Client: The target is a bacterial nucleotidyltransferase, possibly just one domain of it: MAAQPDPRLTRFREELLPIIMRVFAPDRVIAFGSRTRGEALRSSDLDLIVVARSFANVPWVDRQARVQEAIGAPFAMDFLCYTPEEFARKVEEFGVVQTAARTGIVLHPAAA

The starting binder is a nanobody, numbered sequentially along its chain: QVQLQESGGGLVQAGDSLRLSCAASGRTSIINAYGWFRQAPGKEREFVAGIRWNDGSTHYADFVKGRFTISRDNVKNTVYLQMNSLKPEDTAVYYCAADVTDNIPERERFWLYWGQGTQVTVSS

This is the structural model for those sequences.
Amino acid sequence: MAAQPDPRLTRFREELLPIIMRVFAPDRVIAFGSRTRGEALRSSDLDLIVVARSFANVPWVDRQARVQEAIGAPFAMDFLCYTPEEFARKVEEFGVVQTAARTGIVLHPAAA
Amino acid sequence: QVQLQESGGGLVQAGDSLRLSCAASGRTSIINAYGWFRQAPGKEREFVAGIRWNDGSTHYADFVKGRFTISRDNVKNTVYLQMNSLKPEDTAVYYCAADVTDNIPERERFWLYWGQGTQVTVSS
């Protein structure tokens, strides 16, 4: 069976992730949600967590816009953007971040 | 909160074996990977070995060359590093690390939780 059939996730990994790596130098990029489970509707957003130290000087409400602007977002995406310290706290709380960390697709760093 | 405590370090002769232990406590249910790093004086902390908690699969740094084995005890929430055929070059502080993902990356910045370290000294 094909490992990653979702076309938006494939396009993100190949075309958009390199831009995020260059612009934000993130510690982590994790995909989650319906597109990582093969359950996506055609119109479903691609859901991502981006963890980068550079977000520390950006107000929370502006972070997603910075990422979408940098990549020139070609389709609907939802970014949860954290500093490493914020991610460490959020992952200890029950919720979407903990679930995504445990069960999502880790796009960066690459698997060993 | 996840706490990691290493033990088992000490002074040994070249060719000897040591087994390091890392006891994990606190919210260990969120941890999907454990690893060992080491830091020799004047050098950067370097990856030694990692283990995925759910399936027990492992990854080793190239310099290990089969001399070290990482293992786990799920009941005790403990990770081990069996170090055989020790060389003076293995002298370092050994650190246990843990993370919420199971990728086992080799760079220290990708690991969330750290122990205090245990000294291993190998004399010639």

Consultant: Every structure and binding effect we discuss is a computational prediction, not a measurement.

Client: Binder I30, in CDR1, grazes target V91, E92 and Q98. F110, in CDR3, rests against target D27 and P109, with a backbone hydrogen bond to R28. Say we engineer in I30->P and F110->W. Predicted gain, loss, or no real change in binding?

Consultant: A predicted loss, and the mutant has no reliable placement on the target. Proline may distort CDR1, or tryptophan may be too bulky. The starting binder remains the working design.

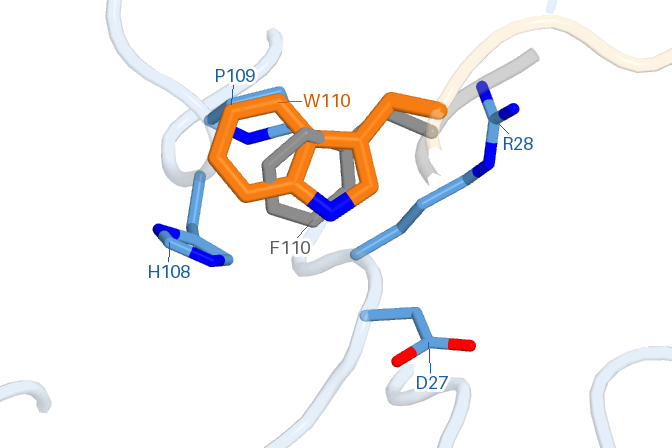
Binder F110->W near target D27, R28, H108 and P109, with the old side chain gray, the new one orange and target residues blue. Here and below, any dashes link polar atoms that lie close in one sampled model; only those that persist from model to model count as bonds in the text.

Client: Would I30->A with T101->V be expected to raise or lower binding? In CDR3, T101 touches target V106.

Consultant: Lower it sharply, most likely, so neither is kept. The binding arrangement becomes uncertain. Alanine removes most of a hydrophobic side chain and valine removes threonine's hydroxyl; either could matter.

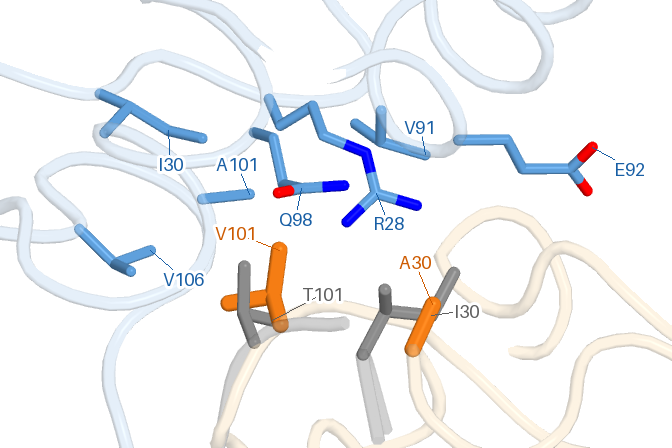
Binder T101->V and I30->A among target R28, I30, V91, E92, Q98, A101 and V106.

Client: R52, in CDR2, just brushes target A112. In what direction, if any, would I30->L with R52->Q move predicted binding?

Consultant: Downward, with no dependable docking, and we leave both behind. Such light contacts don't explain the decline. Isoleucine's branching or arginine's charge may matter indirectly.

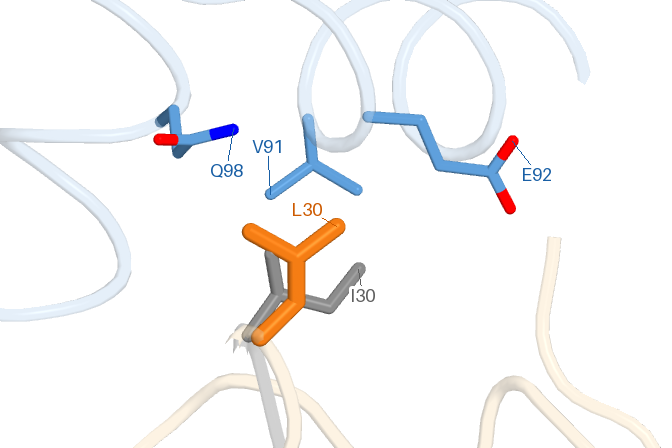
Binder I30->L near target V91, E92 and Q98, overlaid on the earlier design's pose.

Client: Binder R27, in CDR1, hydrogen-bonds to the backbone of target E92. Say we make R27->F and F110->Y. Is a gain, a loss or no real change predicted?

Consultant: A gain, and this becomes the working design. F27 trades the hydrogen bond for packing against target E92 and F94, while Y110 keeps phenylalanine's contacts. Added aromatic packing may help, as may a hydroxyl near polar residues, but the pair can't be separated.

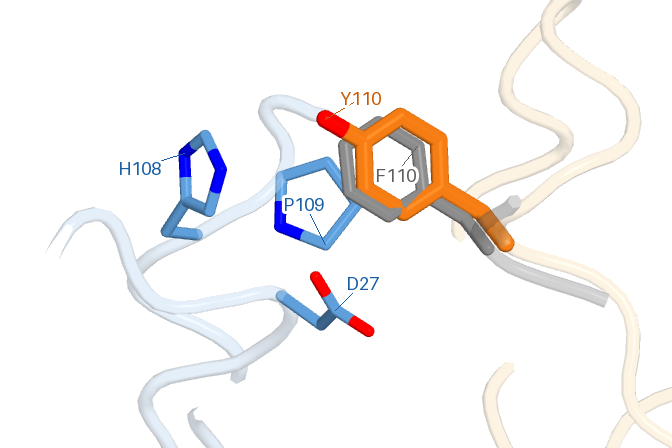
Binder F110->Y beside target D27, H108 and P109.

Client: Binder I30 now leans on target Q98, and I104, in CDR3, on target A112. Should I30->D with I104->Q raise or lower predicted binding?

Consultant: Lower it greatly, most likely, with no trustworthy model of the complex. Both mutations make hydrophobic side chains polar, and aspartate could also repel target E92. Neither carries forward.

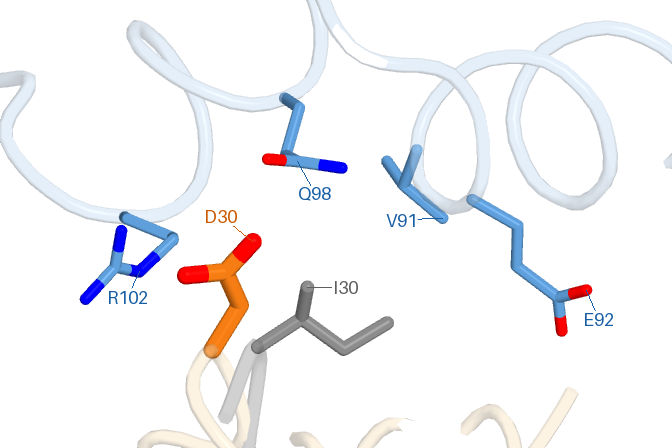
Binder I30->D near target V91, E92, Q98 and R102, overlaid on the earlier design's pose.

Client: Which way, if any, would I30->P with Y110->G move binding? Y110 lies against target D27 and P109.

Consultant: Steeply downward in the prediction, leaving the binder's position unresolved. Glycine removes the ring and may loosen the backbone that bonds to target R28, while proline again constrains CDR1. The working design stands.

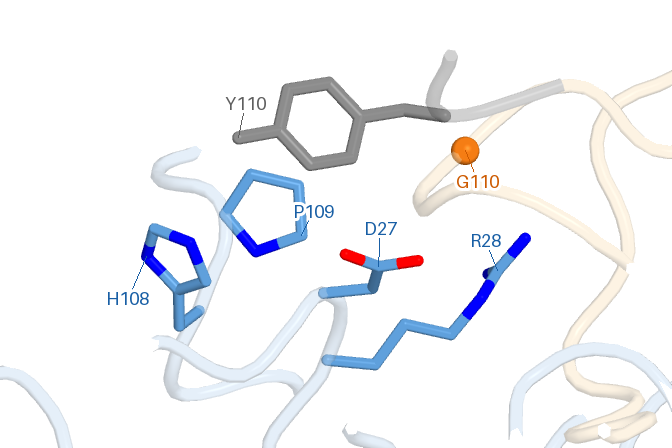
Binder Y110->G near target D27, R28, H108 and P109, overlaid on the earlier design's pose.

Client: In CDR3, V100 nestles against target F87, V91 and A101, while L112 skims target R28, F87, A88 and V91. With V100->I and L112->F, do you expect gain, loss or no real change?

Consultant: A large predicted loss, with no credible bound arrangement, so both are dropped. Two side chains grow toward the same helical patch, which may lack the room.

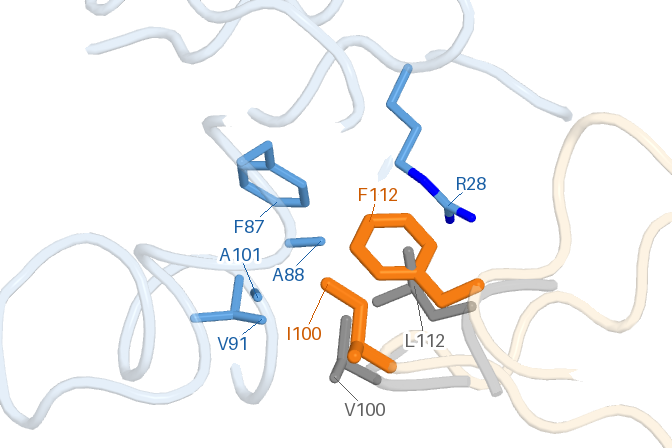
Binder V100->I and L112->F facing target R28, F87, A88, V91 and A101.

Client: N103, in CDR3, touches target V106 and A111, hydrogen-bonds to the backbone of P109, and pairs backbone to backbone with A112. Would N103->W with I104->V be expected to raise or lower binding?

Consultant: Lower it substantially, most likely, and the complex is poorly defined. Tryptophan probably can't reproduce a small amide's fit against the target's tail, though shortening I104 may contribute. We keep neither.

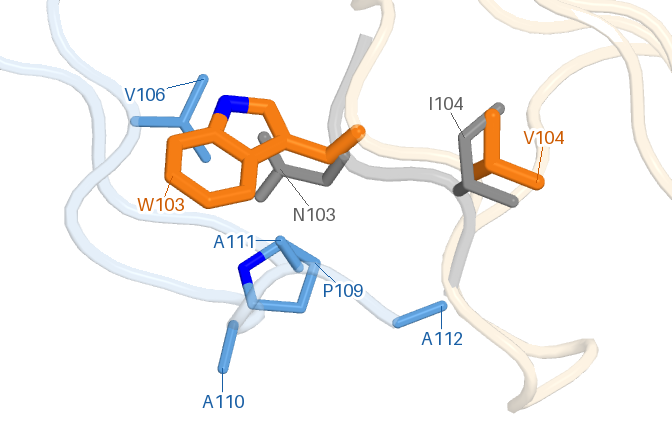
Binder N103->W and I104->V near target V106, P109, A110, A111 and A112.

Client: R109, in CDR3, forms a salt bridge with target D27. Where would N103->F with R109->Y take predicted binding?

Consultant: Far downward, again without a reliable placement, so the working design holds. Phenylalanine lacks asparagine's hydrogen-bonding amide and tyrosine lacks arginine's charge, so either could remove a polar anchor.

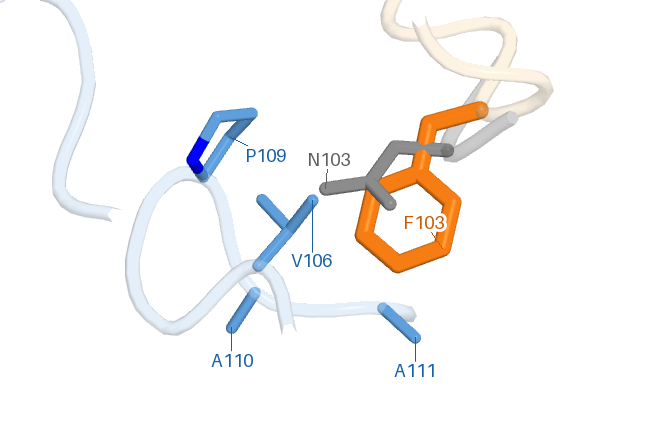
Binder N103->F beside target V106, P109, A110 and A111.

Client: The backbone of S29, in CDR1, hydrogen-bonds to target R102. Say we introduce S29->D and I104->K, replacing the isoleucine against target A112. Gain, loss or no real change?

Consultant: A large predicted loss, with the docking uncertain, and both are set aside. Lysine may suit that nonpolar contact poorly. Because S29 bonds through its backbone, the contacts say little about aspartate's part.

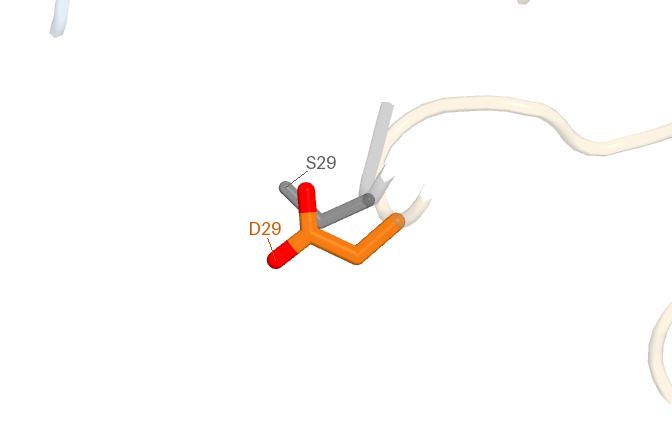
Binder S29->D overlaid on the earlier design's pose, with no target residue close enough to draw.

Client: F27 lies against target E92 and F94, and N32, also in CDR1, hydrogen-bonds to the backbone of target R102. Would F27->K with N32->D raise or lower predicted binding?

Consultant: Neither; it would likely stay about the same, so the working design is unchanged. K27 hydrogen-bonds to the backbone of E92, while D32 only grazes R102. Binder I30 gains contact with target E92, and L112 with target R28. These gains and losses may cancel.

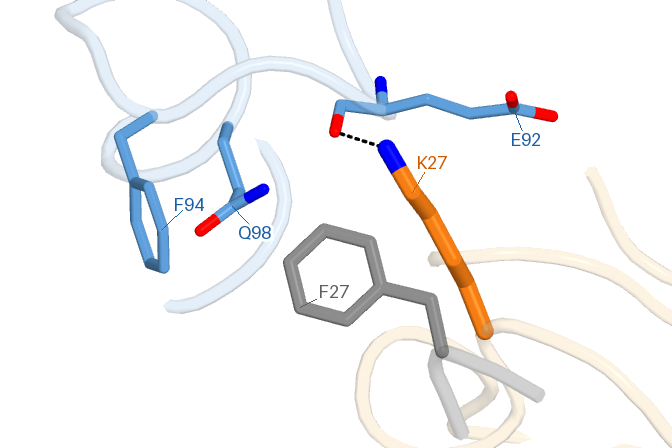
Binder F27->K near target E92, F94 and Q98.

Client: At those same positions, in what direction would F27->R with N32->Q move binding?

Consultant: Upward, by the prediction, giving a new working design. R27 recovers its bond to the backbone of target E92, and Q32 rests against R102. Binder I30 also meets target E92, and T101 reaches target A101. Glutamine's extra length may help seat the loops, though arginine could contribute. Position 27 evidently doesn't need a ring.

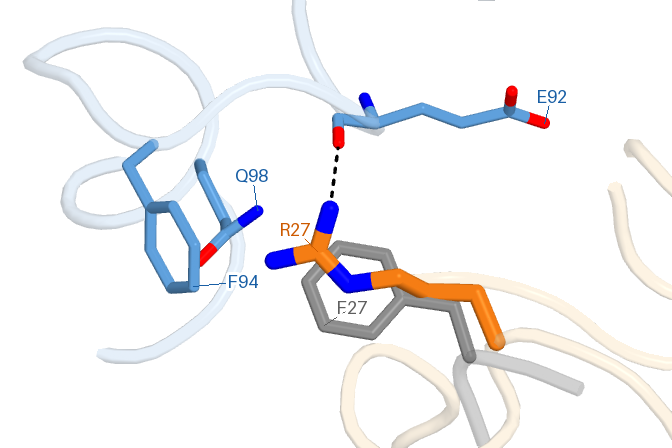
Binder F27->R near target E92, F94 and Q98.

Client: Binder I30 now contacts target E92 and Q98. Y110 adds packing and a hydrogen bond with target H108 to its earlier contacts. Say we make I30->T and Y110->D. Gain, loss or no real change?

Consultant: A large predicted loss, so both are discarded. T30 retains only Q98 and D110 only P109, although Q32 gains a hydrogen bond to the backbone of target A101. Aspartate gives up the ring's broad surface and probably repels target D27; threonine's reduced contact may add to the cost.

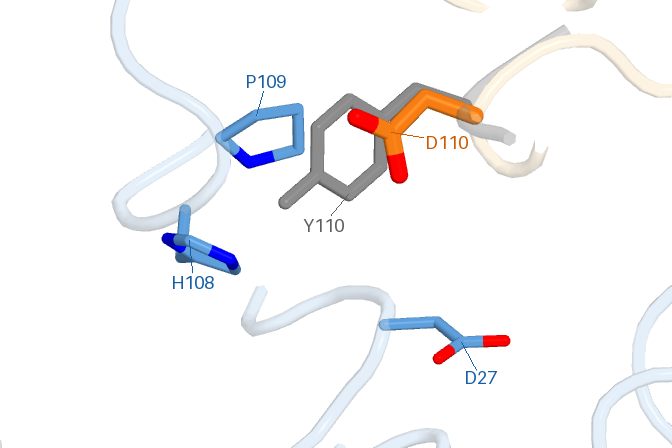
Binder Y110->D beside target D27, H108 and P109.

Client: T101 touches target A101 and V106, and Y113, at the end of CDR3, hydrogen-bonds to target E92. Would T101->V with Y113->K be expected to raise or lower binding?

Consultant: Lower it markedly, most likely, and we keep neither. V101 retains the same partners, K113 forms a salt bridge with E92, and Q32 bonds to A101's backbone. However, N103 loses its backbone pairing with target A112, and I104 loses its contact there. CDR3 may shift, and an exposed salt bridge may not repay the loss of tyrosine.

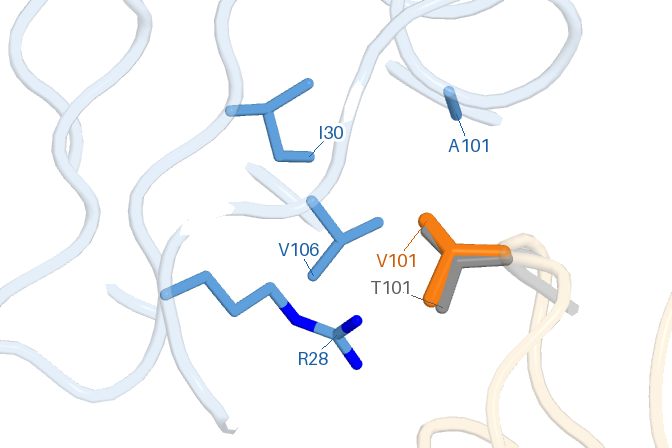
Binder T101->V among target R28, I30, A101 and V106.

Client: D102, in CDR3, makes no lasting target contact. Which way, if any, would T101->L with D102->N move predicted binding?

Consultant: Upward, and this becomes the working design. L101 keeps target A101 and V106 and also reaches target R28 and I30, while N102 still has no stable partner. Q32 swaps its R102 contact for a bond to A101's backbone, V100 loses A101, and N103 loses its backbone pairing with A112. Leucine plausibly fills a hydrophobic hollow that threonine and valine are too short to span, though removing aspartate's charge could also help.

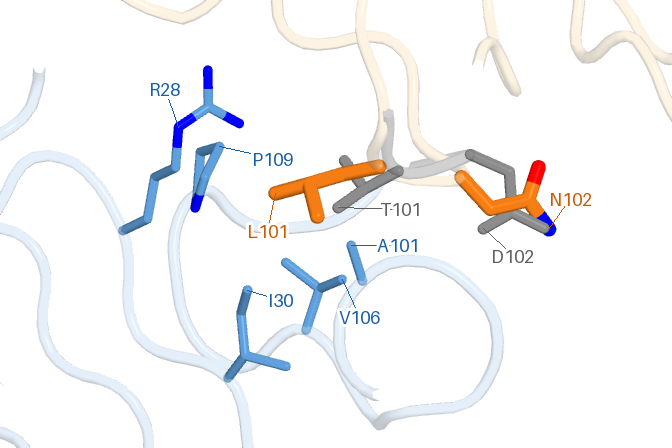
Binder T101->L and D102->N near target R28, I30, A101, V106 and P109.

Client: R109 bridges to target D27 but also sits near the positively charged target R53. L112 touches target A88. With R109->I and L112->F, is the prediction gain, loss or no real change?

Consultant: A large loss, so neither stays. I109 has no persistent contact, F112 spreads over target R28, F87 and A88, and Q32 returns from A101's backbone to R102. The salt bridge may outweigh any repulsion from R53, or phenylalanine may crowd the patch despite touching more of it.

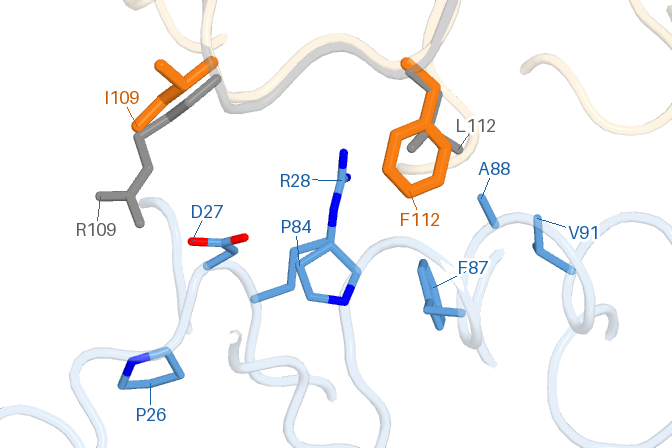
Binder L112->F and R109->I near target P26, D27, R28, P84, F87, A88 and V91.

Client: P105, in CDR3, rests on target P109. Would P105->D with R109->P, replacing the partner of target D27, be expected to raise or lower binding?

Consultant: Lower it heavily, most likely, with no convincing bound arrangement. The salt bridge becomes impossible, and removing one proline while adding another could reshape CDR3. The working design stands.

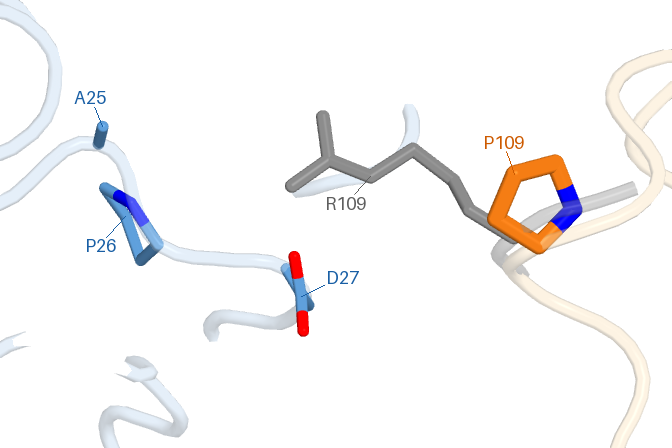
Binder R109->P near target A25, P26 and D27.

Client: Which design comes out best overall?

Consultant: The one carrying N32->Q, T101->L, D102->N and F110->Y, with R27 restored. It is predicted to bind far better than the start, with a confidently modelled interface: QVQLQESGGGLVQAGDSLRLSCAASGRTSIIQAYGWFRQAPGKEREFVAGIRWNDGSTHYADFVKGRFTISRDNVKNTVYLQMNSLKPEDTAVYYCAADVLNNIPERERYWLYWGQGTQVTVSS

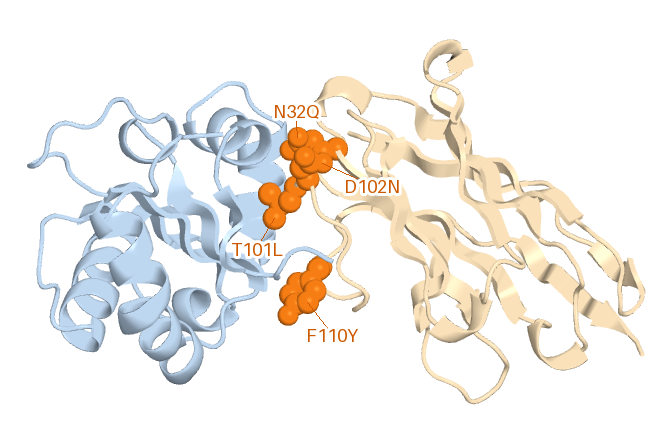
The whole final complex, with the target pale blue, the binder pale orange and side chains that differ from the start as orange spheres.

Client: What does this target want from a binder?

Consultant: Mutations come in pairs, so individual preferences are inferences. The predictions favor a hydrophobic CDR3 center: compact V100 against target F87 and V91, longer L101 reaching target R28, I30, A101 and V106, and L112 on target A88. They favor an aromatic at 110, with tyrosine covering target D27, H108 and P109 and hydrogen-bonding to H108.

Polar anchors surround that center. Binder D99 and R109 form salt bridges with target R28 and D27, respectively. The small amide N103 bonds to the backbone of target P109, next to binder P105's packing, and Y113 bonds to target E92. In CDR1, the predictions favor R27 and Q32 bonding to the backbones of target E92 and A101, with isoleucine kept at 30.

They argue against replacing binder I30 or R109, putting aromatics at 103, adding bulk at 100 and 112, making 104 polar, or stripping the ring from 110. Extra contacts alone don't guarantee better predicted binding.